Mutating a nanobody against a Streptomyces DUF3618 protein

The target is a DUF3618 domain-containing protein from Streptomyces: MGDTPRDKDKREKAEPAAESRDAAHRSQEITELEEEAMREAKRGTAESLDRALKAAERAAKLRRDSQT

The starting nanobody, numbered sequentially along its chain, is: QVQLVESGGGSVQAGGSLRLSCAASGYLSSNTVVGWFRQAPGKEREGVAALNVGDGATYYADSVKGRFTVSLDNAKNTVYLQMNSLKPEDTALYYCAAIDFFRTPSGHVGLSLYWGQGTQVTVSA

Modelled complex:
């Protein structure tokens, strides 16, 4: 028995830090998609409208998935 | 929250006309873009026309330019798609969608996306 109770606590705390980094990356991706949607919606072509909708849909999906 | 309800779909012969409506039950801000999209069986969804609520600017796919007109009635919170000189190739399920952009407290762009249920347009040869 070489491990101490503190070693388990360190492993558990490392899990919360990794989850925080993943949440930060997801939040940044959502932000980038929402800004992309605005840029494309303002470009004023049918092709840019398709891109704006796809970006908006992707952002909405990521928001729903992060709430599970 | 905004709900969108499409109406006006149906069957017509080639050369005919239809007018689709997209009625919004809530406020459409000046930062909203309303788009019409269509999807035929076996094809990818495509943008057809759009309107910027704030400045009234309109945009059309090349395949419908000159035949379709998008417009807004502010008093009724309703966006229309007037479809003239219809072709069998226009047969599809037509949707409206609204993308409402806003600023978050942190200064980033946020959006809300609303969809209608769709209305079928069928054009016979």
């Amino acid at each position: 028995m070489g491990d101490t109770p503190r070693d388990k606590d360190k492993r558990e705390k490392a899990e919360p830090a990794a989850e925080s980094r993943d949440a930060a990356h997801r939040s940044q991706e959502i932000t980038e998609l929402e800004e992309e949607a605005m840029r494309e919606a303002k470009r004023g072509t049918a092709e840019s409208l398709d891109r704006a909708l796809k970006a908006a849909e992707r952002a909405a999906k990521l928001r729903r998935d992060s709430q599970t | 929250q905004v709900q969108l309800v499409e109406s006006g779909g149906g069957s017509v012969q080639a050369g005919g006309s239809l007018r689709l409506s997209c009625a919004a039950s809530g406020y459409l801000s000046s930062n909203t873009v309303v788009g019409w999209f269509r999807q035929a069986p076996g094809k990818e969804r495509e943008g057809v026309a759009a309107l910027n609520v704030g400045d009234g600017a309109t945009y059309y796919a090349d395949s419908v330019k000159g035949r379709f007109t998008v417009s807004l009635d502010n008093a009724k919170n309703t966006v229309y798609l007037q479809m003239n000189s219809l072709k069998p190739e226009d047969t599809a399920l037509y949707y409206c969608a609204a993308i409402d952009f806003f600023r978050t407290p942190s200064g980033h762009v946020g959006l809300s996306l609303y969809w209608g249920q769709g209305t079928q347009v069928t054009v016979s040869a």

Every structure and binding outcome here is a computer prediction, not a measurement.

What happens when the binder's CDR1 takes V to K at position 33 and G to A at position 35? Both original residues graze target L49, and V33 also grazes A41. The modelled interface deteriorates, so the starting design remains the reference, the best so far. K33 hydrogen-bonds to the backbone of target A41 and A35 meets L49, but this nonpolar patch may have little tolerance for charge or added bulk.

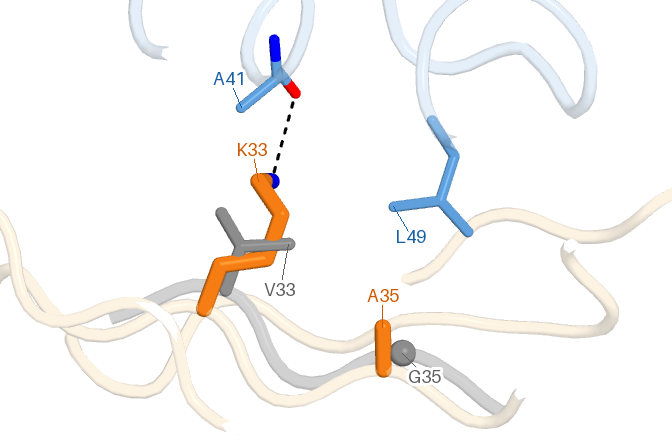
Mutations at 33 and 35 beside target A41 and L49, with old side chains gray, new ones orange and target residues blue. These views use one predicted model apiece and draw its polar contacts as dashes; the description keeps to bonds found in a majority of the models.

How about G to R at position 35 with F to S at position 101? F101, in CDR3, covers target A37, M38 and A41. This mutant is expected to be a weaker binder. R35 hydrogen-bonds to target S48 and the backbone of E40, A41, R43 and T45, while S101 keeps only M38. The binder shifts, losing framework contacts with target L53 and E57, and the new bonds apparently cannot compensate.

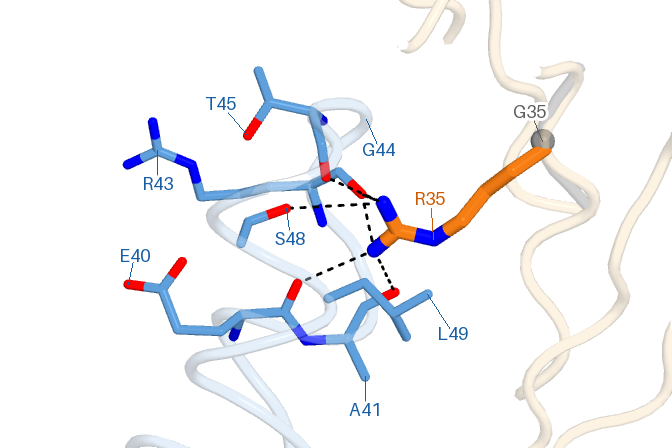
G to R at position 35, with target E40, A41, R43, G44, T45, S48 and L49.

What follows from G to S at position 35 and L to H at position 113? L113 lies against target L53, A56 and E57. The modelled interface deteriorates sharply, and the mutant has no reliable placement. Serine may crowd target L49, or histidine's polar ring may fit the helix poorly.

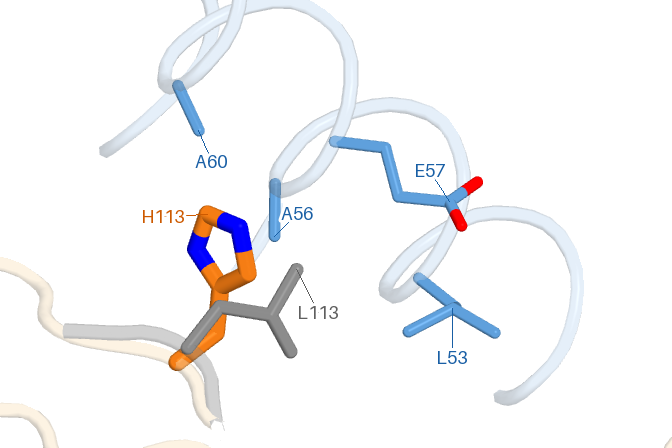
L to H at position 113, overlaid on the reference pose near target L53, A56, E57 and A60.

What do Y to N at position 59 and L to V at position 111 do? Y59, in CDR2, touches target loop residue G44, and L111 touches E34 and A56. The modelled interface improves, and this mutant becomes the reference. N59 reaches target T45 as well as G44. V111 gives up A56 but gains a hydrogen bond from its backbone to E34. Smaller side chains may allow a closer approach, though either mutation could be responsible.

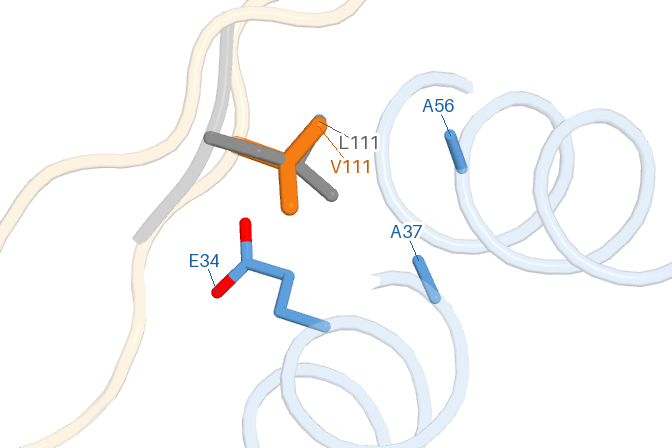
L to V at position 111, with target E34, A37 and A56.

How does this reference respond to V to P at position 109 and G to S at position 110? V109 rests on target E34, E35 and M38, and G110 brushes E34. A much weaker binder is expected. P109 keeps those contacts and adds target T31, while S110 grazes M38, but binder H108 loses T31 and L113 loses A56. Proline's rigidity may distort CDR3.

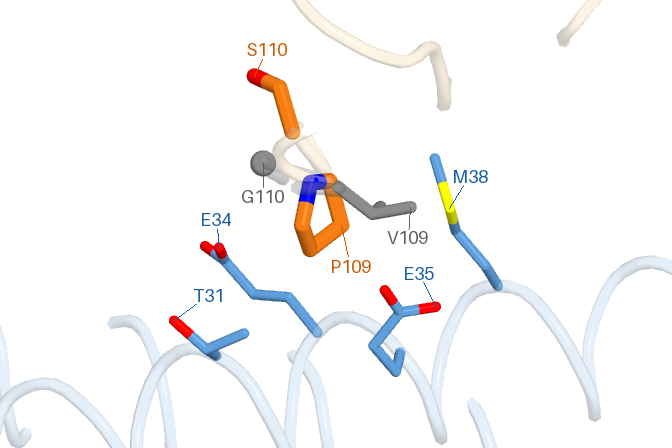
Mutations at 109 and 110, with target T31, E34, E35 and M38.

What about N to Y at position 59 with D to R at position 100? N59 touches target G44 and T45, whereas D100 has no lasting contact. The modelled interface deteriorates. The restored tyrosine touches only G44, and R100 finds no steady partner. This suggests asparagine suits the target loop better, although the charge reversal could act indirectly.

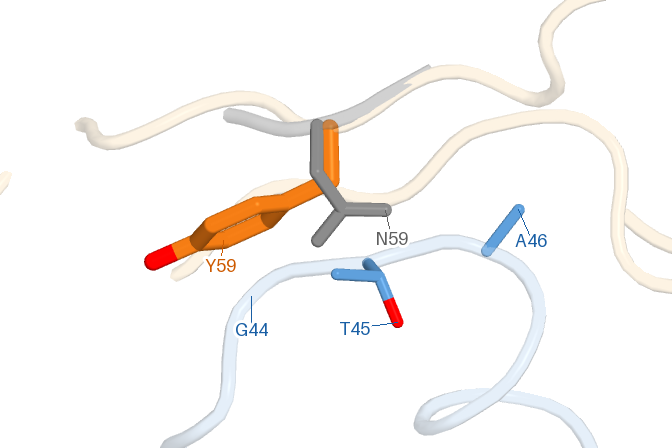
N to Y at position 59, with target G44, T45 and A46.

What comes of V to S at position 111 and L to K at position 113? V111 bonds to target E34 through its backbone, and L113 lies along L53, A56 and E57. The mutant is expected to be a stronger binder and replaces the reference. S111 hydrogen-bonds to E34, and K113 keeps leucine's contacts while forming a salt bridge with E57. Binder R45 switches its own salt bridge from target E57 to D50. Lysine probably fits because its carbon chain covers the nonpolar surface while its tip meets an acid.

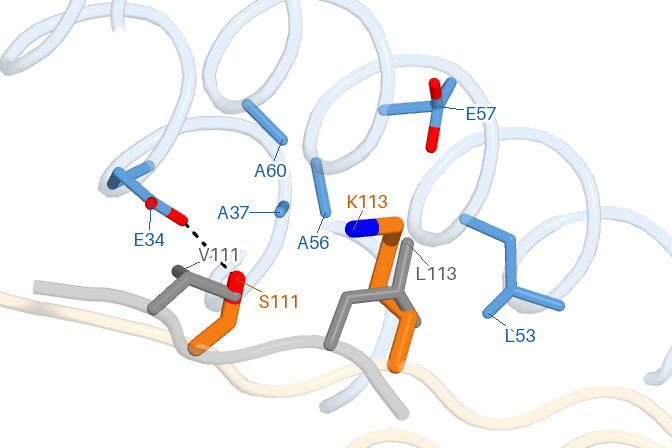
Mutations at 111 and 113, with target E34, A37, L53, A56, E57 and A60.

Where do V to I at position 33 and S to L at position 111 lead? V33 now sits against target L49, and S111 bonds to E34. The modelled interface deteriorates badly, with no dependable arrangement. Leucine removes the hydroxyl beside E34, but the starting design accommodated it, so crowding by isoleucine may contribute.

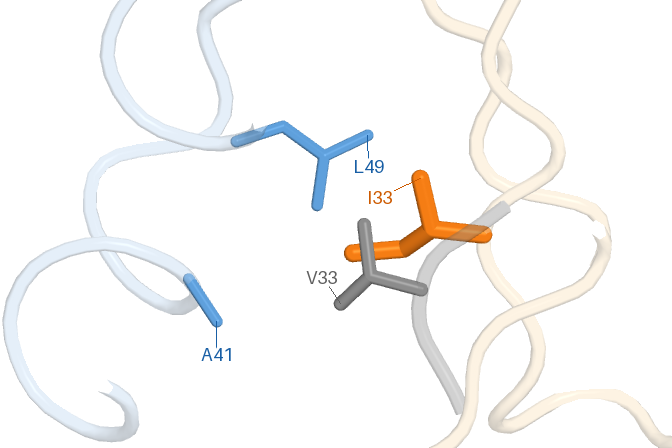
V to I at position 33, with target A41 and L49.

What is the effect of T to A at position 32 and G to R at position 110? T32 makes no steady contact, and G110 only skims target E34. The modelled interface improves, and both mutations join the reference. A32 stays out of contact, while R110 lies against target R63 despite their like charges. Binder V33 gains target A41, I99 gains A52, and S111 adds a backbone bond to E34, though contacts with T31 and E35 fade. A better-seated CDR3 may outweigh the repulsion.

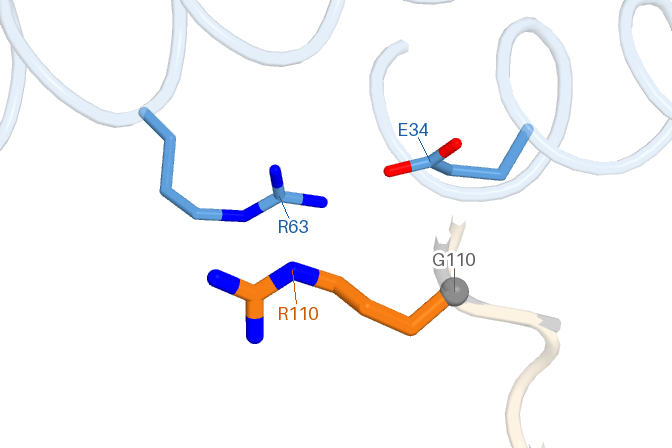
G to R at position 110, with target E34 and R63.

How does G to N at position 35 fare with N to T at position 59? G35 grazes target L49, while N59 now touches T45 and hydrogen-bonds to the backbone of A46. The mutant is expected to be a far weaker binder, and its position is uncertain. Threonine may be too short for that bond, and asparagine may crowd L49.

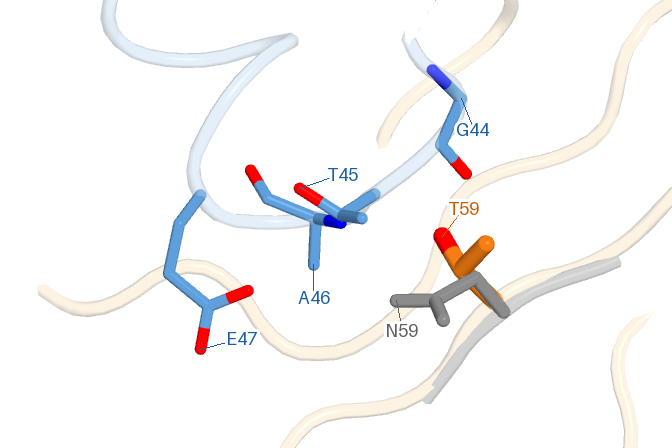
N to T at position 59, overlaid on the reference pose near target G44, T45, A46 and E47.

And N to G at position 59 with I to K at position 99? N59 holds the target loop, and I99 nestles against target A52 and L53. The modelled interface deteriorates severely, leaving no trustworthy pose. Glycine lacks the amide that bonded to A46, and lysine would likely bury a charge among nonpolar residues.

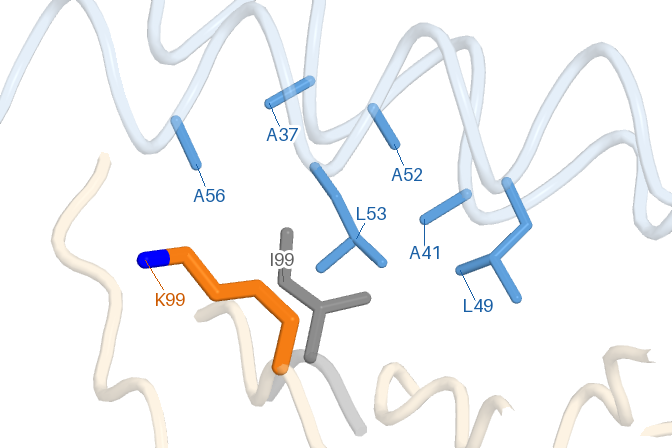
I to K at position 99, with target A37, A41, L49, A52, L53 and A56.

What results from R to G at position 110 and K to L at position 113? R110 contacts target R63, and K113 covers L53 and A56 while pairing with E57. A weaker binder is expected. G110 merely brushes target E34, and L113 keeps A56 and E57 but loses L53 and the salt bridge. Binder V33 and I99 also lose target A41 and A52, so the long basic residues may help seat the wider interface.

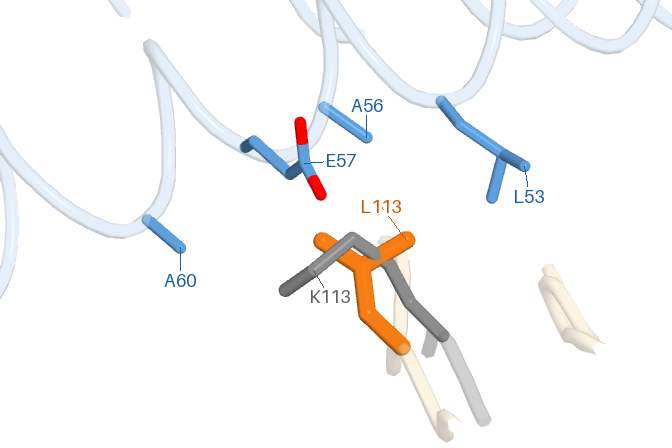
K to L at position 113, with target L53, A56, E57 and A60.

What if the mutations are F to W at position 101 and S to R at position 111? F101 covers target A37, M38 and A41, and S111 is hydrogen-bonded to E34. The modelled interface deteriorates greatly, and no convincing complex emerges. Both replacements are larger and may not fit, even though arginine could in principle pair with E34.

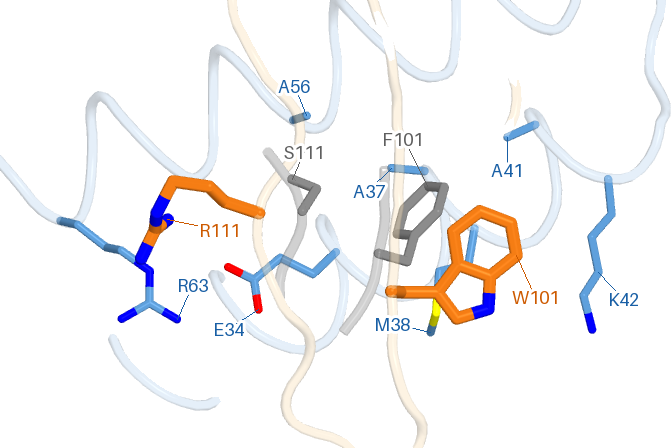
Mutations at 101 and 111, with target E34, A37, M38, A41, K42, A56 and R63.

What does G to Q at position 35 do alongside N to T at position 59? G35 lies close to target L49, and N59 bonds to the A46 backbone. Again a far weaker binder is expected, without a settled pose. Both mutants carrying T59 also enlarge position 35, so the two effects cannot be separated.

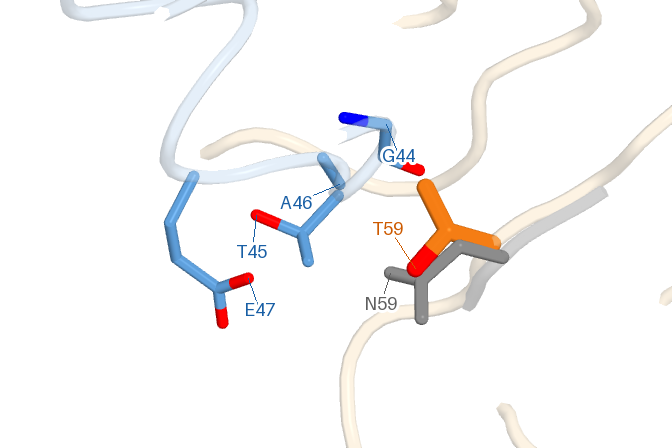
N to T at position 59, placed on the reference pose beside target G44, T45, A46 and E47.

How do G to K at position 35 and V to G at position 109 turn out? G35 skims target L49, and V109 contacts E34 and M38. The modelled interface deteriorates steeply, and the binder cannot be placed reliably. Lysine probably lacks room, while glycine would uncover M38 and loosen CDR3.

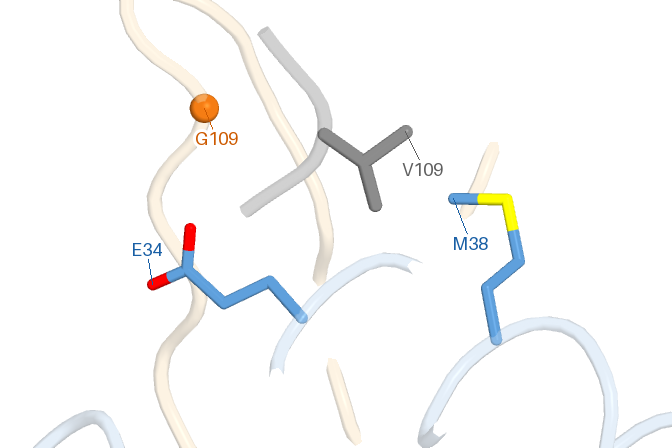
V to G at position 109, with target E34 and M38.

What happens with I to L at position 99 and K to Y at position 113? I99 touches target A52 and L53, and K113 spans L53, A56 and E57. The modelled interface is essentially unchanged, so the reference stays. L99 adds target L49, while Y113 reaches A60 but loses L53 and the salt bridge. The extra nonpolar contact may offset those losses.

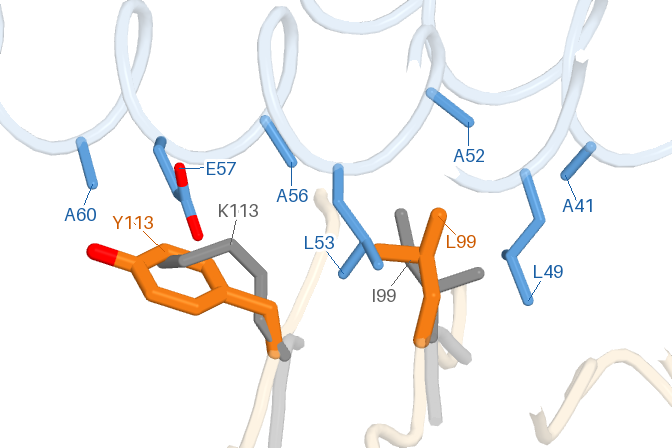
Mutations at 99 and 113, with target A41, L49, A52, L53, A56, E57 and A60.

What about A to R at position 98 and F to L at position 101? A98 lightly touches target L53, and F101 covers A37, M38 and A41. This mutant is expected to be a much weaker binder, with no clear docking position. Arginine may be too large and charged beside L53, and leucine may cover less than the aromatic ring.

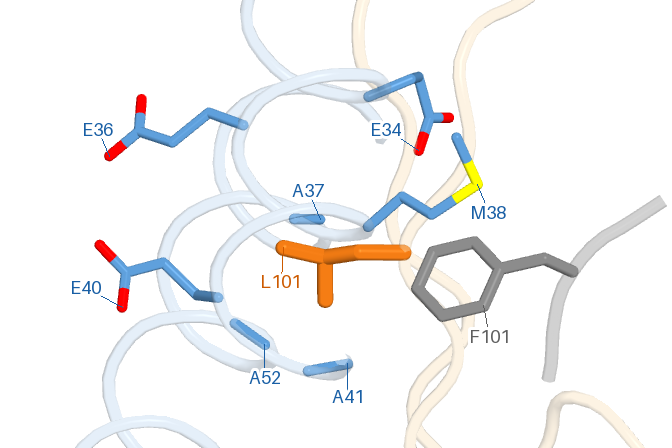
F to L at position 101, overlaid on the reference pose near target E34, E36, A37, M38, E40, A41 and A52.

The best design carries A32, N59, R110, S111 and K113. Its modelled interface is confident and greatly improved over the start. Its sequence is: QVQLVESGGGSVQAGGSLRLSCAASGYLSSNAVVGWFRQAPGKEREGVAALNVGDGATNYADSVKGRFTVSLDNAKNTVYLQMNSLKPEDTALYYCAAIDFFRTPSGHVRSSKYWGQGTQVTVSA

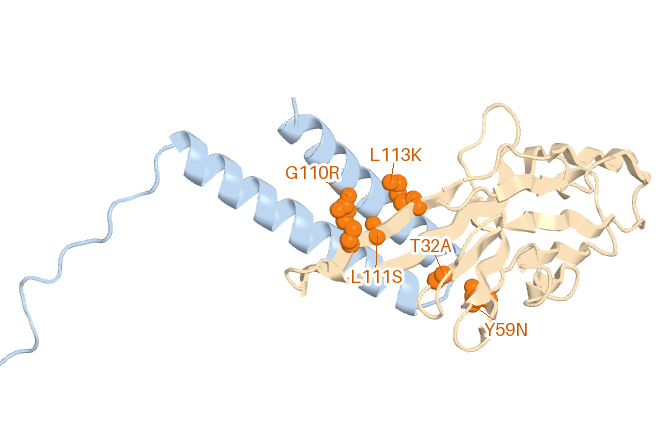
The final complex, with the target pale blue, the binder pale orange and the mutated side chains as orange spheres.

The predictions favor nonpolar cover for the target's helices: binder V33, F37, I99 and W115 over target L49, A52 and L53, with F101 and V109 around M38. At the edges they favor matched polar groups: binder N59 for the target A46 backbone, a small S111 for E34, framework R45 for D50, and K113 for E57. Arginine at 110 belongs to the best design despite nearby target R63, and leucine at 99 with tyrosine at 113 is a comparable option.

They disfavor any side chain at binder position 35, extra bulk at 33 or 111, charge at 98 or 99, and replacing N59, F101 or V109. Because every mutation came in a pair, these single-position preferences remain inferences.